# Point mutations in a nanobody directed at a DUF971 domain-containing protein

The target was a DUF971 domain-containing protein from Planctomycetaceae.

Target sequence: MADVPSAVRAHQDEGYLELCWGETVWHYPYKFLRGQCPCAECVDEDTGVRKLDVDSISDQIRPMHLSFSGNYALKIHWNDGHQTGLYTWDHFQRLSRDPVVTSPEPDSL

Starting nanobody, numbered sequentially along the chain: QVQLVETGGGLVQAGGSLRLSCAASGNSISNYDMGWFRQAPGKQRELVAAIDTEGLPLYADSVKGRFTISRDNTKGSVYLQMNSLKPEDTAVYYCAASKEISLTTNWDYWGRGTQVTVSS

Backbone model:
């Protein structure tokens, strides 16, 4: 059972999505998120092999719309027209293990 | 139809705070995602903050931790607490409602706006 984040921040100029779970903050680059889309158009469900050519994703990839699906997921409509990916909070938590997903220094000073 | 009216704008010194309110009339807002946009003279209207029906907030990069959106479905109201205001926050602020949060201006209902002016 994955916790709902306490906040979402869209860093459209810098190209990352910020998710907060209390004081824990993760920065997810948009290009990385687009490349990690879990839907069947992007990943073969039987083999787990990525169908999507991640090198083809524009550096200017950005979300256009965000839809929160109950308390378990975020649906992202990308500016390349792709909108079939449902990113569960569990999926985001697993993605935070990748070194490209960073945590800023705490702003506790 | 949902009618939205913003209040709480005004003139404030840089570093100061304001709290904007958006009151809805007509239909309930409990089934709508709500948002605050702003438009400075000569610029395009831009999303500042949004909040879904369950209270999950989303913020634009430009407000980076200075603004807090909240909602009170019982009162039919949405709020924007604006702290550490800067002259570049000067704009007309608009409340909006839609079935889905858009990072563009594609929202179903809009208020008339309230002016916020931040002086140095």
């Amino acid at each position: 059972m994955a916790d709902v984040p306490s906040a979402v921040r869209a860093h459209q100029d810098e190209g990352y999505l910020e998710l907060c779970w209390g004081e824990t903050v993760w920065h997810y680059p948009y290009k990385f998120l687009r490349g990690q889309c879990p839907c069947a158009e992007c990943v073969d469900e039987d083999t787990g092999v990525r169908k999507l050519d991640v090198d083809s994703i524009s550096d200017q990839i950005r979300p256009m719309h965000l839809s929160f699906s109950g308390n378990y997921a975020l649906k992202i409509h990308w500016n390349d027209g792709h909108q079939t990916g449902l990113y569960t909070w569990d999926h985001f938590q697993r993605l935070s293990r990748d070194p490209v997903v960073t945590s800023p220094e705490p702003d506790s000073l | 139809q949902v009618q939205l009216v913003e209040t709480g704008g005004g003139l404030v010194q840089a570093g100061g705070s304001l709290r904007l309110s958006c009151a809805a009339s007509g239909n309930s807002i409990s089934n709508y995602d709500m948002g605050w946009f702003r438009q400075a003279p000569g610029k395009q209207r831009e999303l500042v903050a949004a909040i879904d029906t369950e209270g999950l907030p989303l913020y634009a990069d430009s407000v980076k931790g200075r603004f807090t959106i909240s909602r009170d479905n019982t009162k039919g109201s949405v709020y924007l607490q604006m702290n550490s205001l800067k002259p570049e926050d000067t704009a007309v602020y608009y409340c909006a409602a839609s079935k889905e949060i858009s990072l563009t201006t594609n929202w179903d209902y809009w208020g008339r706006g309230t002016q916020v002016t931040v002086s140095s």

All structures and outcomes described here were computed by prediction, and none was measured in an assay.

1. Of the two, the starting design and its N106->D variant, the variant was predicted to bind better. In CDR3, the asparagine had only grazed target H65, whereas the aspartate rested against it. A carboxylate is a plausible partner for a histidine, which can donate a hydrogen bond or carry a positive charge. The variant became the reference, the design on which further mutations were made and against which they were judged.

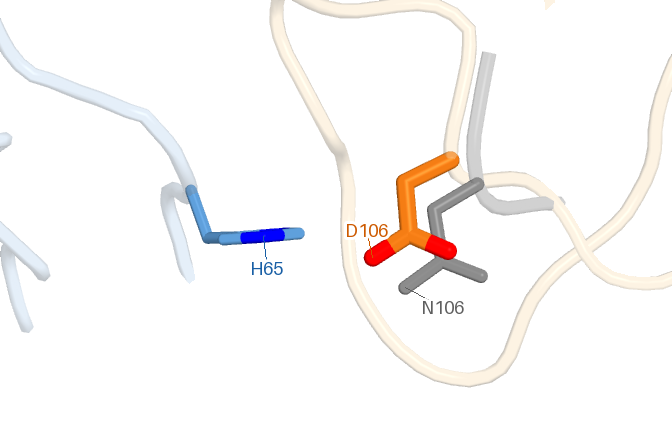
Binder mutation N106->D beside target H65, with the old side chain in gray, the new one in orange and the target in blue. Throughout, dashed lines are the polar contacts of just the one model drawn; the text counts only contacts that most of the models share.

2. With D52->E in CDR2, the binder was expected to bind better. Both acids lay against target F68, but in the variant binder L56 also reached target A7. The extra methylene may have let the loop settle more favorably while retaining its charge. E52 was carried forward.

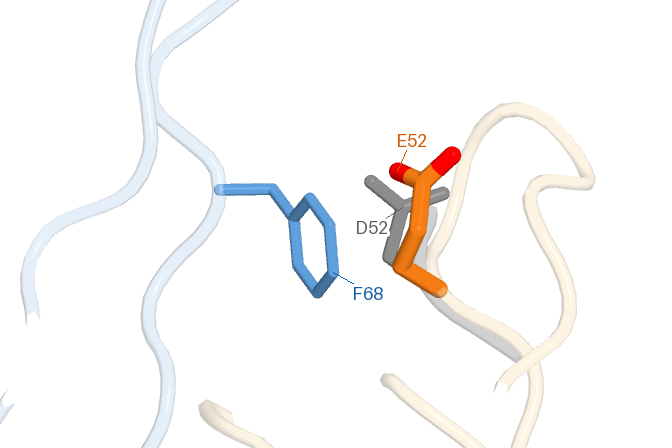
Binder mutation D52->E, shown with target F68.

3. Predicted binding strength for the L58->Y variant was far lower than for the reference. The CDR2 leucine had sat against V8 in a target strand, and with tyrosine the complex could not be modelled reliably. A large, rigid ring was probably difficult to accommodate there. L58 was retained.

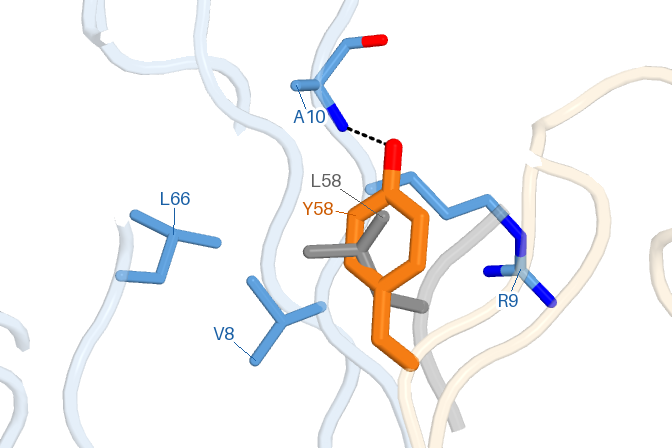
Binder mutation L58->Y, shown with target V8, R9, A10 and L66.

4. Between the reference and the P57->G variant, the reference was the better predicted binder. The CDR2 proline had leaned on target A7 and formed a backbone hydrogen bond with target V8, while glycine merely brushed both. Proline restricts the backbone and glycine frees it, so the ring probably helped hold this segment in position for pairing. The proline stayed.

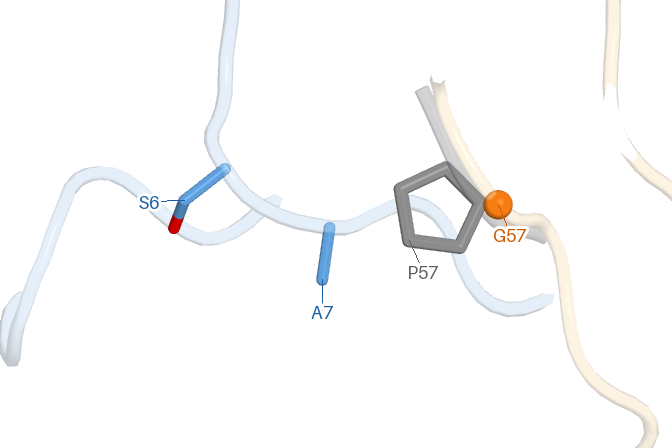
Binder mutation P57->G, shown with target S6 and A7.

5. As for E54->R, modelled binding ended up about as good as before. This CDR2 glutamate had made only a glancing contact with target N71. Arginine reached target G70 and hydrogen-bonded to its backbone, and binder L56 gained contact with target V4. These additions brought no clear advantage, and the mutation was not kept.

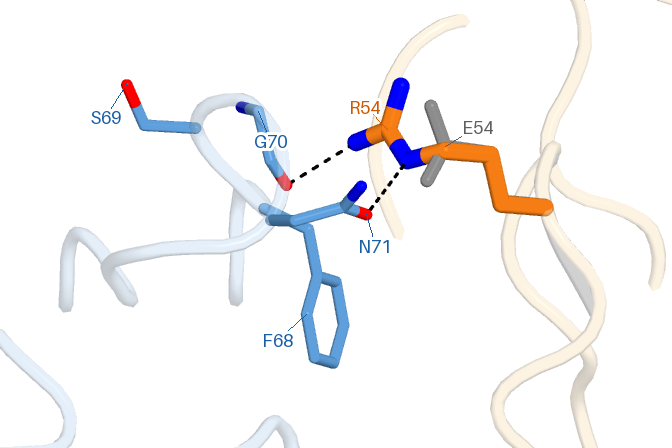
Binder mutation E54->R, shown with target F68, S69, G70 and N71.

6. Computed binding for the I101->L variant was far weaker than for the reference. Both CDR3 residues formed a backbone hydrogen bond with target L66, but isoleucine lay against target F68 and leucine against L66 itself. Binder T104 gained contact with target M64, while binder L56 lost target P5 and binder E100 lost its hydrogen bond to target H65. Since the two side chains are isomers, shape seemed responsible, perhaps because β-branching favors an extended backbone. I101 was retained.

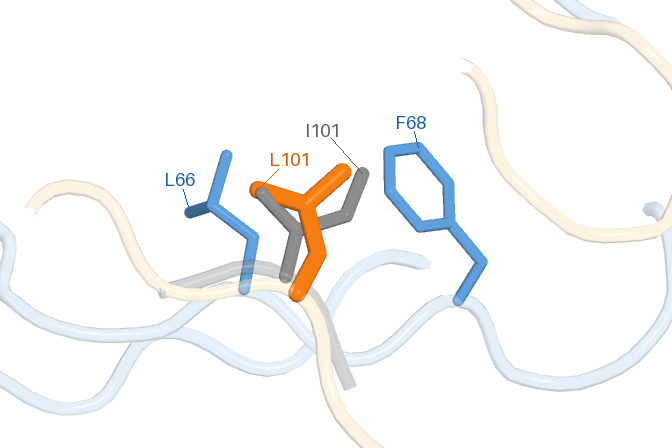
Binder mutation I101->L, shown with target L66 and F68.

7. Of the reference and the E100->T variant, the reference was predicted to be much the better binder. The CDR3 glutamate had rested on target H65 and hydrogen-bonded to both H65 and S67. With threonine the nanobody shifted, leaving this residue only in faint contact with target A7, V8 and R9. Binder L58 gained target L66, but binder L56 lost target P5 and V8, and binder L103 lost target A10. The long acidic side chain apparently helped fix the orientation of the binder, and it was kept.

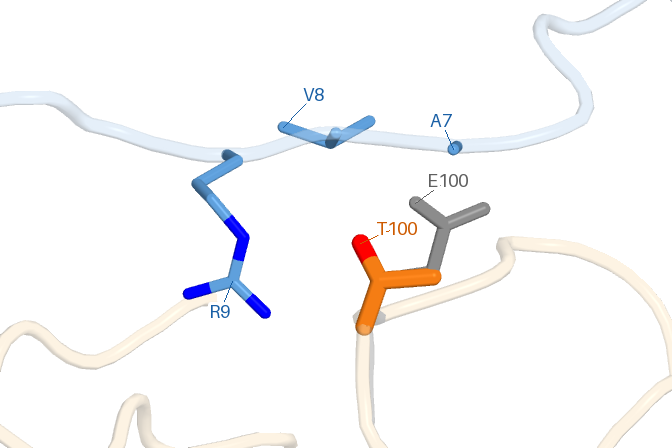
Binder mutation E100->T with target A7, V8 and R9, the old binder superimposed on the new pose.

8. After S102->F in CDR3, the binder was expected to bind far worse. Serine had only skimmed target M64 and H65, yet phenylalanine left no dependable arrangement of the complex. A light contact need not imply spare room, and a ring may have crowded the neighboring backbone pairing. The reference was unchanged.

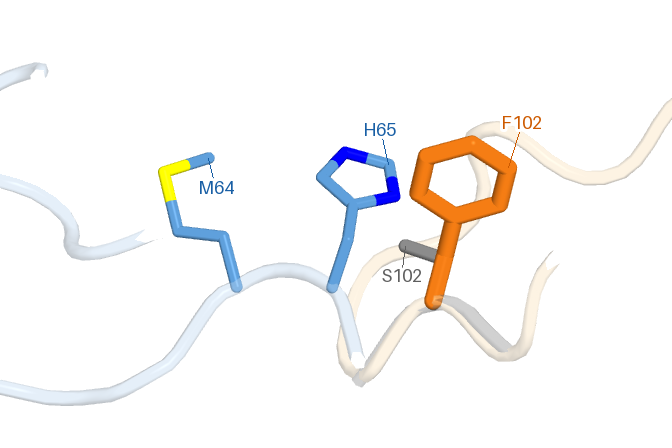
Binder mutation S102->F with target M64 and H65, the variant superimposed on the earlier design's pose.

9. Predicted binding strength for the D106->N variant was lower than for the reference. Restoring the amide reduced the contact with target H65 to a graze. The nanobody also shifted, and binder L56 lost target P5, A7 and V8. As the two side chains are nearly equal in size, this supported the inference that the negative charge mattered. D106 remained.

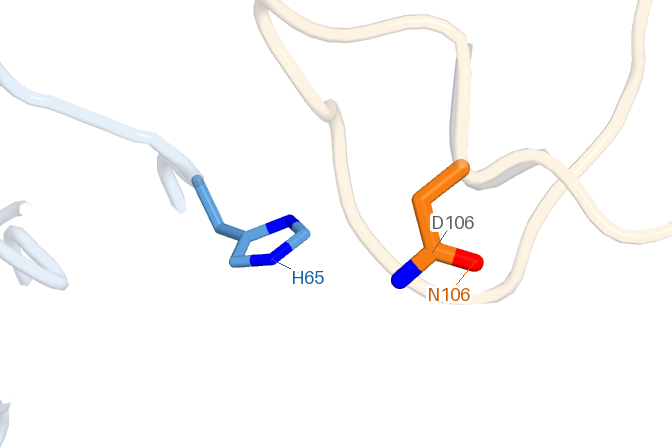
Binder mutation D106->N, shown with target H65.

10. Comparing the reference with the Y59->F variant, the prediction favored the variant. This CDR2 position kept its backbone hydrogen bonds to target V8 and A10, and phenylalanine also lay against target R9, a contact that tyrosine lacked in the reference. Removing the hydroxyl may have let the ring sit more closely along the arginine side chain. F59 was carried forward.

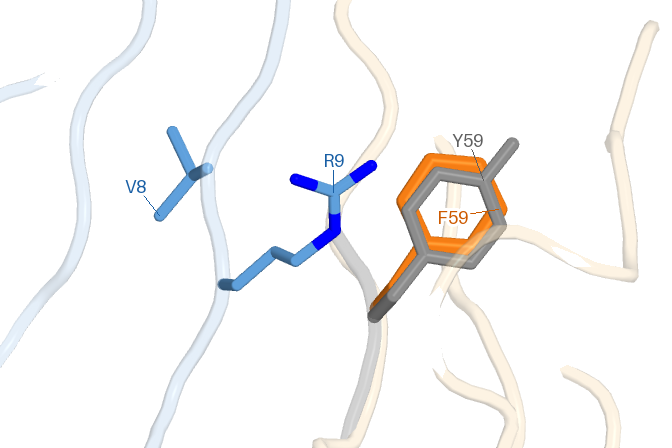
Binder mutation Y59->F, shown with target V8 and R9.

11. When E54->R was made on this newer reference, the binder was predicted to bind about as well as before. Glutamate had no consistent target contact here, and arginine again met target G70. The repeated tolerance of a charge reversal suggested a peripheral position that contributed little. E54 stayed.

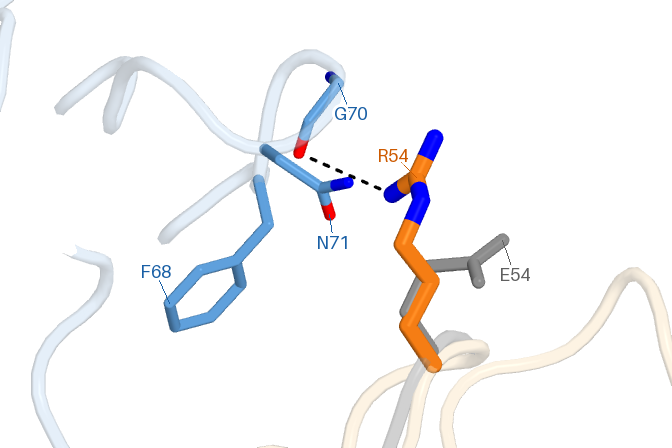
Binder mutation E54->R, shown with target F68, G70 and N71.

12. Modelled binding strength for the L58->V variant was higher than for the reference. Valine kept the contact with target V8 and added target F68. In CDR3, binder L103 gained target L66 and binder T104 gained target M64, although binder I101 lost target F68. A smaller, β-branched hydrophobic residue may have allowed both loops to sit more snugly. This variant became the reference.

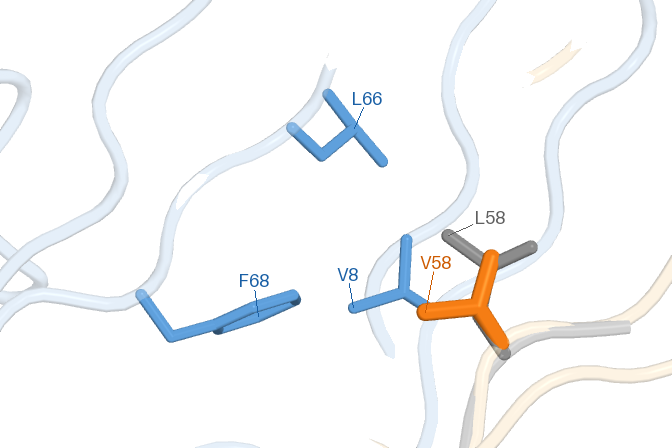
Binder mutation L58->V, shown with target V8, L66 and F68.

13. Of the two, the reference and the L103->Q variant, the reference was by far the stronger predicted binder. The CDR3 leucine had nestled among target A10, P63 and L66, with a backbone hydrogen bond to target M64. The variant docked differently, placing glutamine against target V4 and F68 and hydrogen-bonding it to the backbone of target G70. A polar amide was presumably ill suited to the original nonpolar site. L103 was retained.

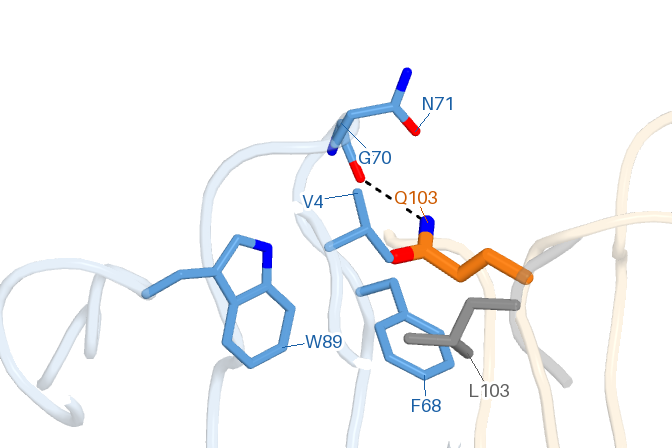
Binder mutation L103->Q with target V4, F68, G70, N71 and W89, the old binder superimposed on the new pose.

14. As for L56->F in CDR2, predicted binding ended up worse. Phenylalanine preserved the leucine's contacts with target P5, A7, V8 and F68 and extended to target V4. However, binder P57 lost both its contact with target A7 and its backbone hydrogen bond to target V8, and binder T104 lost target M64. The larger ring seemed to gain surface at the expense of the adjacent backbone pairing, and it was not adopted.

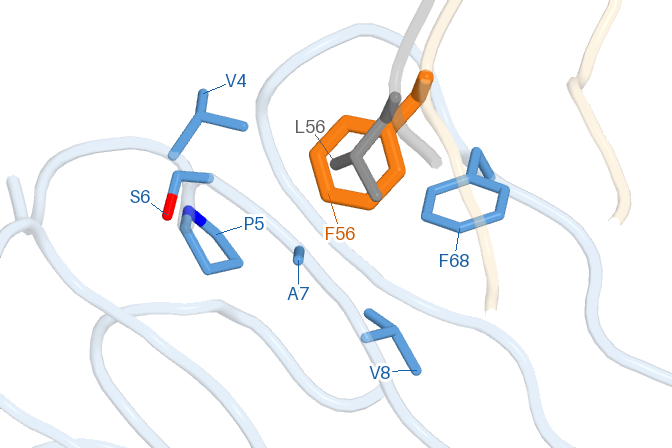
Binder mutation L56->F, shown with target V4, P5, S6, A7, V8 and F68.

15. Computed binding strength for the D106->E variant was about level with the reference. Glutamate stayed against target H65 and added a hydrogen bond to it, while binder I101 regained target F68. Taken with the asparagine results, this suggested that charge mattered more than length at this position. D106 was kept.

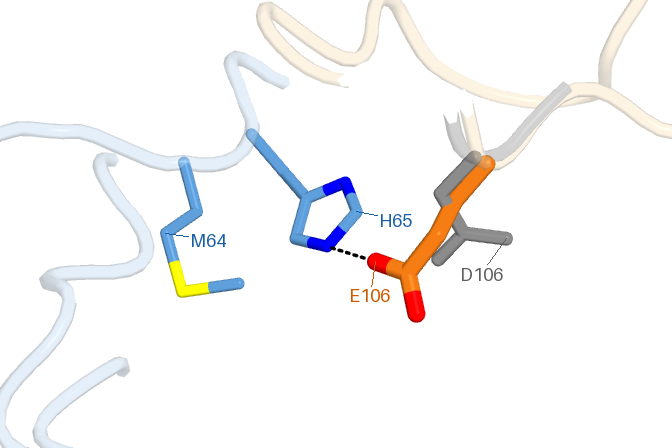
Binder mutation D106->E, shown with target M64 and H65.

16. Between the reference and the V58->F variant, the reference was predicted to bind far better. Valine had touched target V8 and F68, whereas phenylalanine spread across target V8, R9, A10 and L66. Binder I101 gained target F68 and binder S102 hydrogen-bonded to target H65, but binder L56 lost target A7 and binder L103 lost target L66. As with tyrosine, the ring was probably too bulky, here apparently displacing L103 from part of its site. V58 remained.

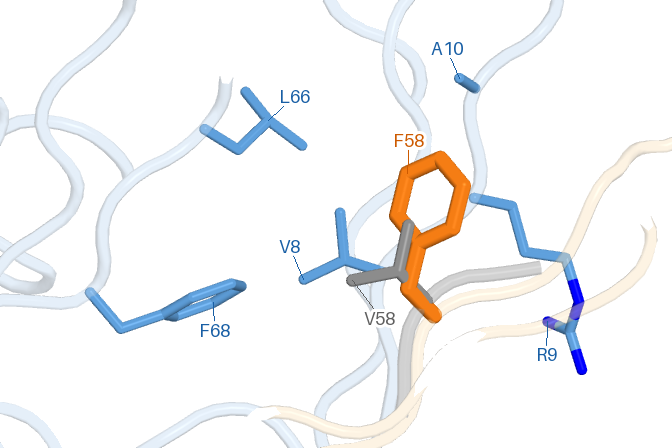
Binder mutation V58->F, shown with target V8, R9, A10, L66 and F68.

17. With E52->K, the binder was expected to bind far worse. Lysine still lay against target F68, while binder E100 lost its close packing with target H65 and binder S102 gained a hydrogen bond to that histidine. These modest changes did not account for so large a decline, although the charge reversal may have contributed. E52 was retained.

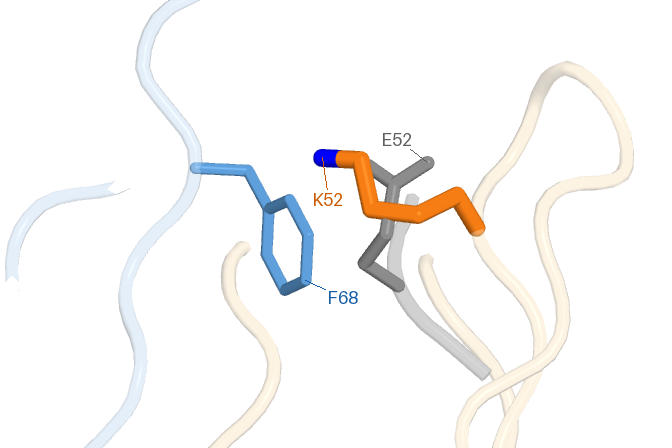
Binder mutation E52->K, shown with target F68.

18. Predicted binding for the I101->D variant was far weaker than for the reference. Isoleucine had paired through its backbone with target L66, and with aspartate no trustworthy model of the complex emerged. A carboxylate would be costly to bury near target L66 and F68, and aspartate, like leucine, lacks β-branching. The isoleucine stayed.

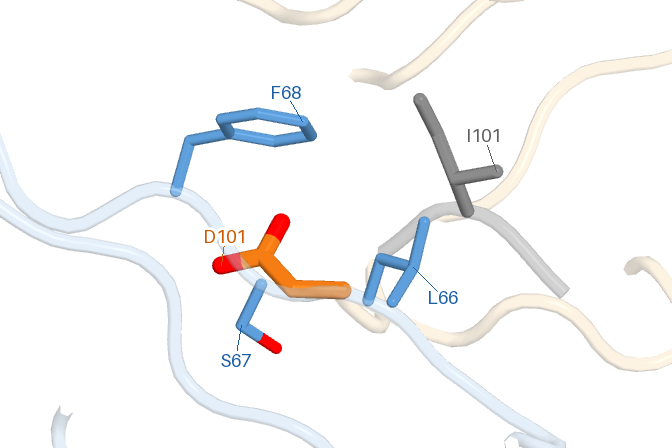
Binder mutation I101->D with target L66, S67 and F68, the variant superimposed on the earlier design's pose.

19. Of the reference and the V58->D variant, the reference was much the better predicted binder. Valine had been seated against target V8 and F68, whereas the aspartate variant could not be placed on the target with confidence. Small size alone thus appeared insufficient at a site that also called for a nonpolar side chain. V58 was kept.

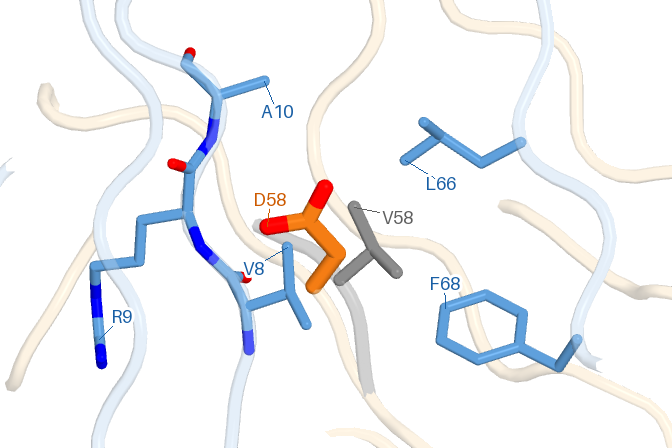
Binder mutation V58->D with target V8, R9, A10, L66 and F68, the variant superimposed on the earlier design's pose.

The best design overall was variant 12, which combined N106->D, D52->E, Y59->F and L58->V. Its interface was modelled with confidence, and it was predicted to bind far better than the starting nanobody.

Final sequence: QVQLVETGGGLVQAGGSLRLSCAASGNSISNYDMGWFRQAPGKQRELVAAIETEGLPVFADSVKGRFTISRDNTKGSVYLQMNSLKPEDTAVYYCAASKEISLTTDWDYWGRGTQVTVSS

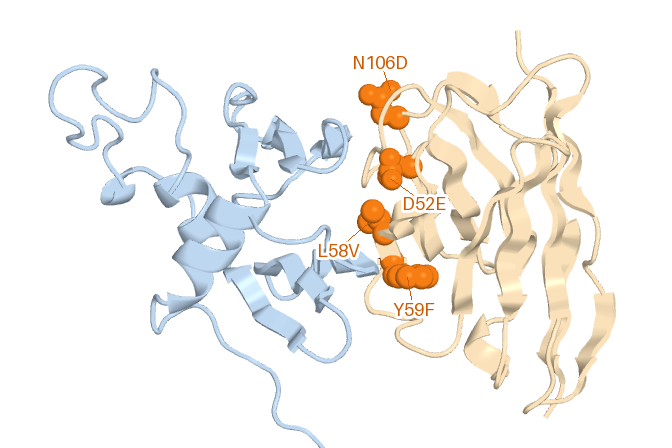
The whole final complex, with the target in pale blue, the binder in pale orange and the side chains that differ from the start as orange spheres.

Overall, the predictions favored a binder that paired its backbone with two stretches of the target: binder P57 and F59 with target V8 and A10, and binder I101 and L103 with target L66 and M64. The nonpolar surface around these stretches was best served by closely fitting side chains, namely leucine at binder position 56, proline at 57, valine at 58, isoleucine at 101 and leucine at 103, with phenylalanine at 59 lying along target R9. Near target H65, acidic residues were favored: glutamate at binder position 100, which also reached target S67, and either aspartate or glutamate at 106. Glutamate was also the best residue tried at binder position 52, beside target F68. In the framework, binder D61 hydrogen-bonded to target H11 and binder K64 formed a salt bridge with target E18, but neither was varied, so their importance remained untested.

The predictions disfavored aromatic rings at binder positions 56, 58 and 102, aspartate at 58 or 101, glutamine at 103, glycine at 57 and lysine at 52. They also disfavored removing the acid at 100 or 106, and even the exchange of isoleucine for leucine at 101. Binder position 54 accepted either charge. Additional contacts did not in themselves improve predicted binding, and side chains that fitted without disturbing their neighbors or the backbone pairing appeared to suit this target best.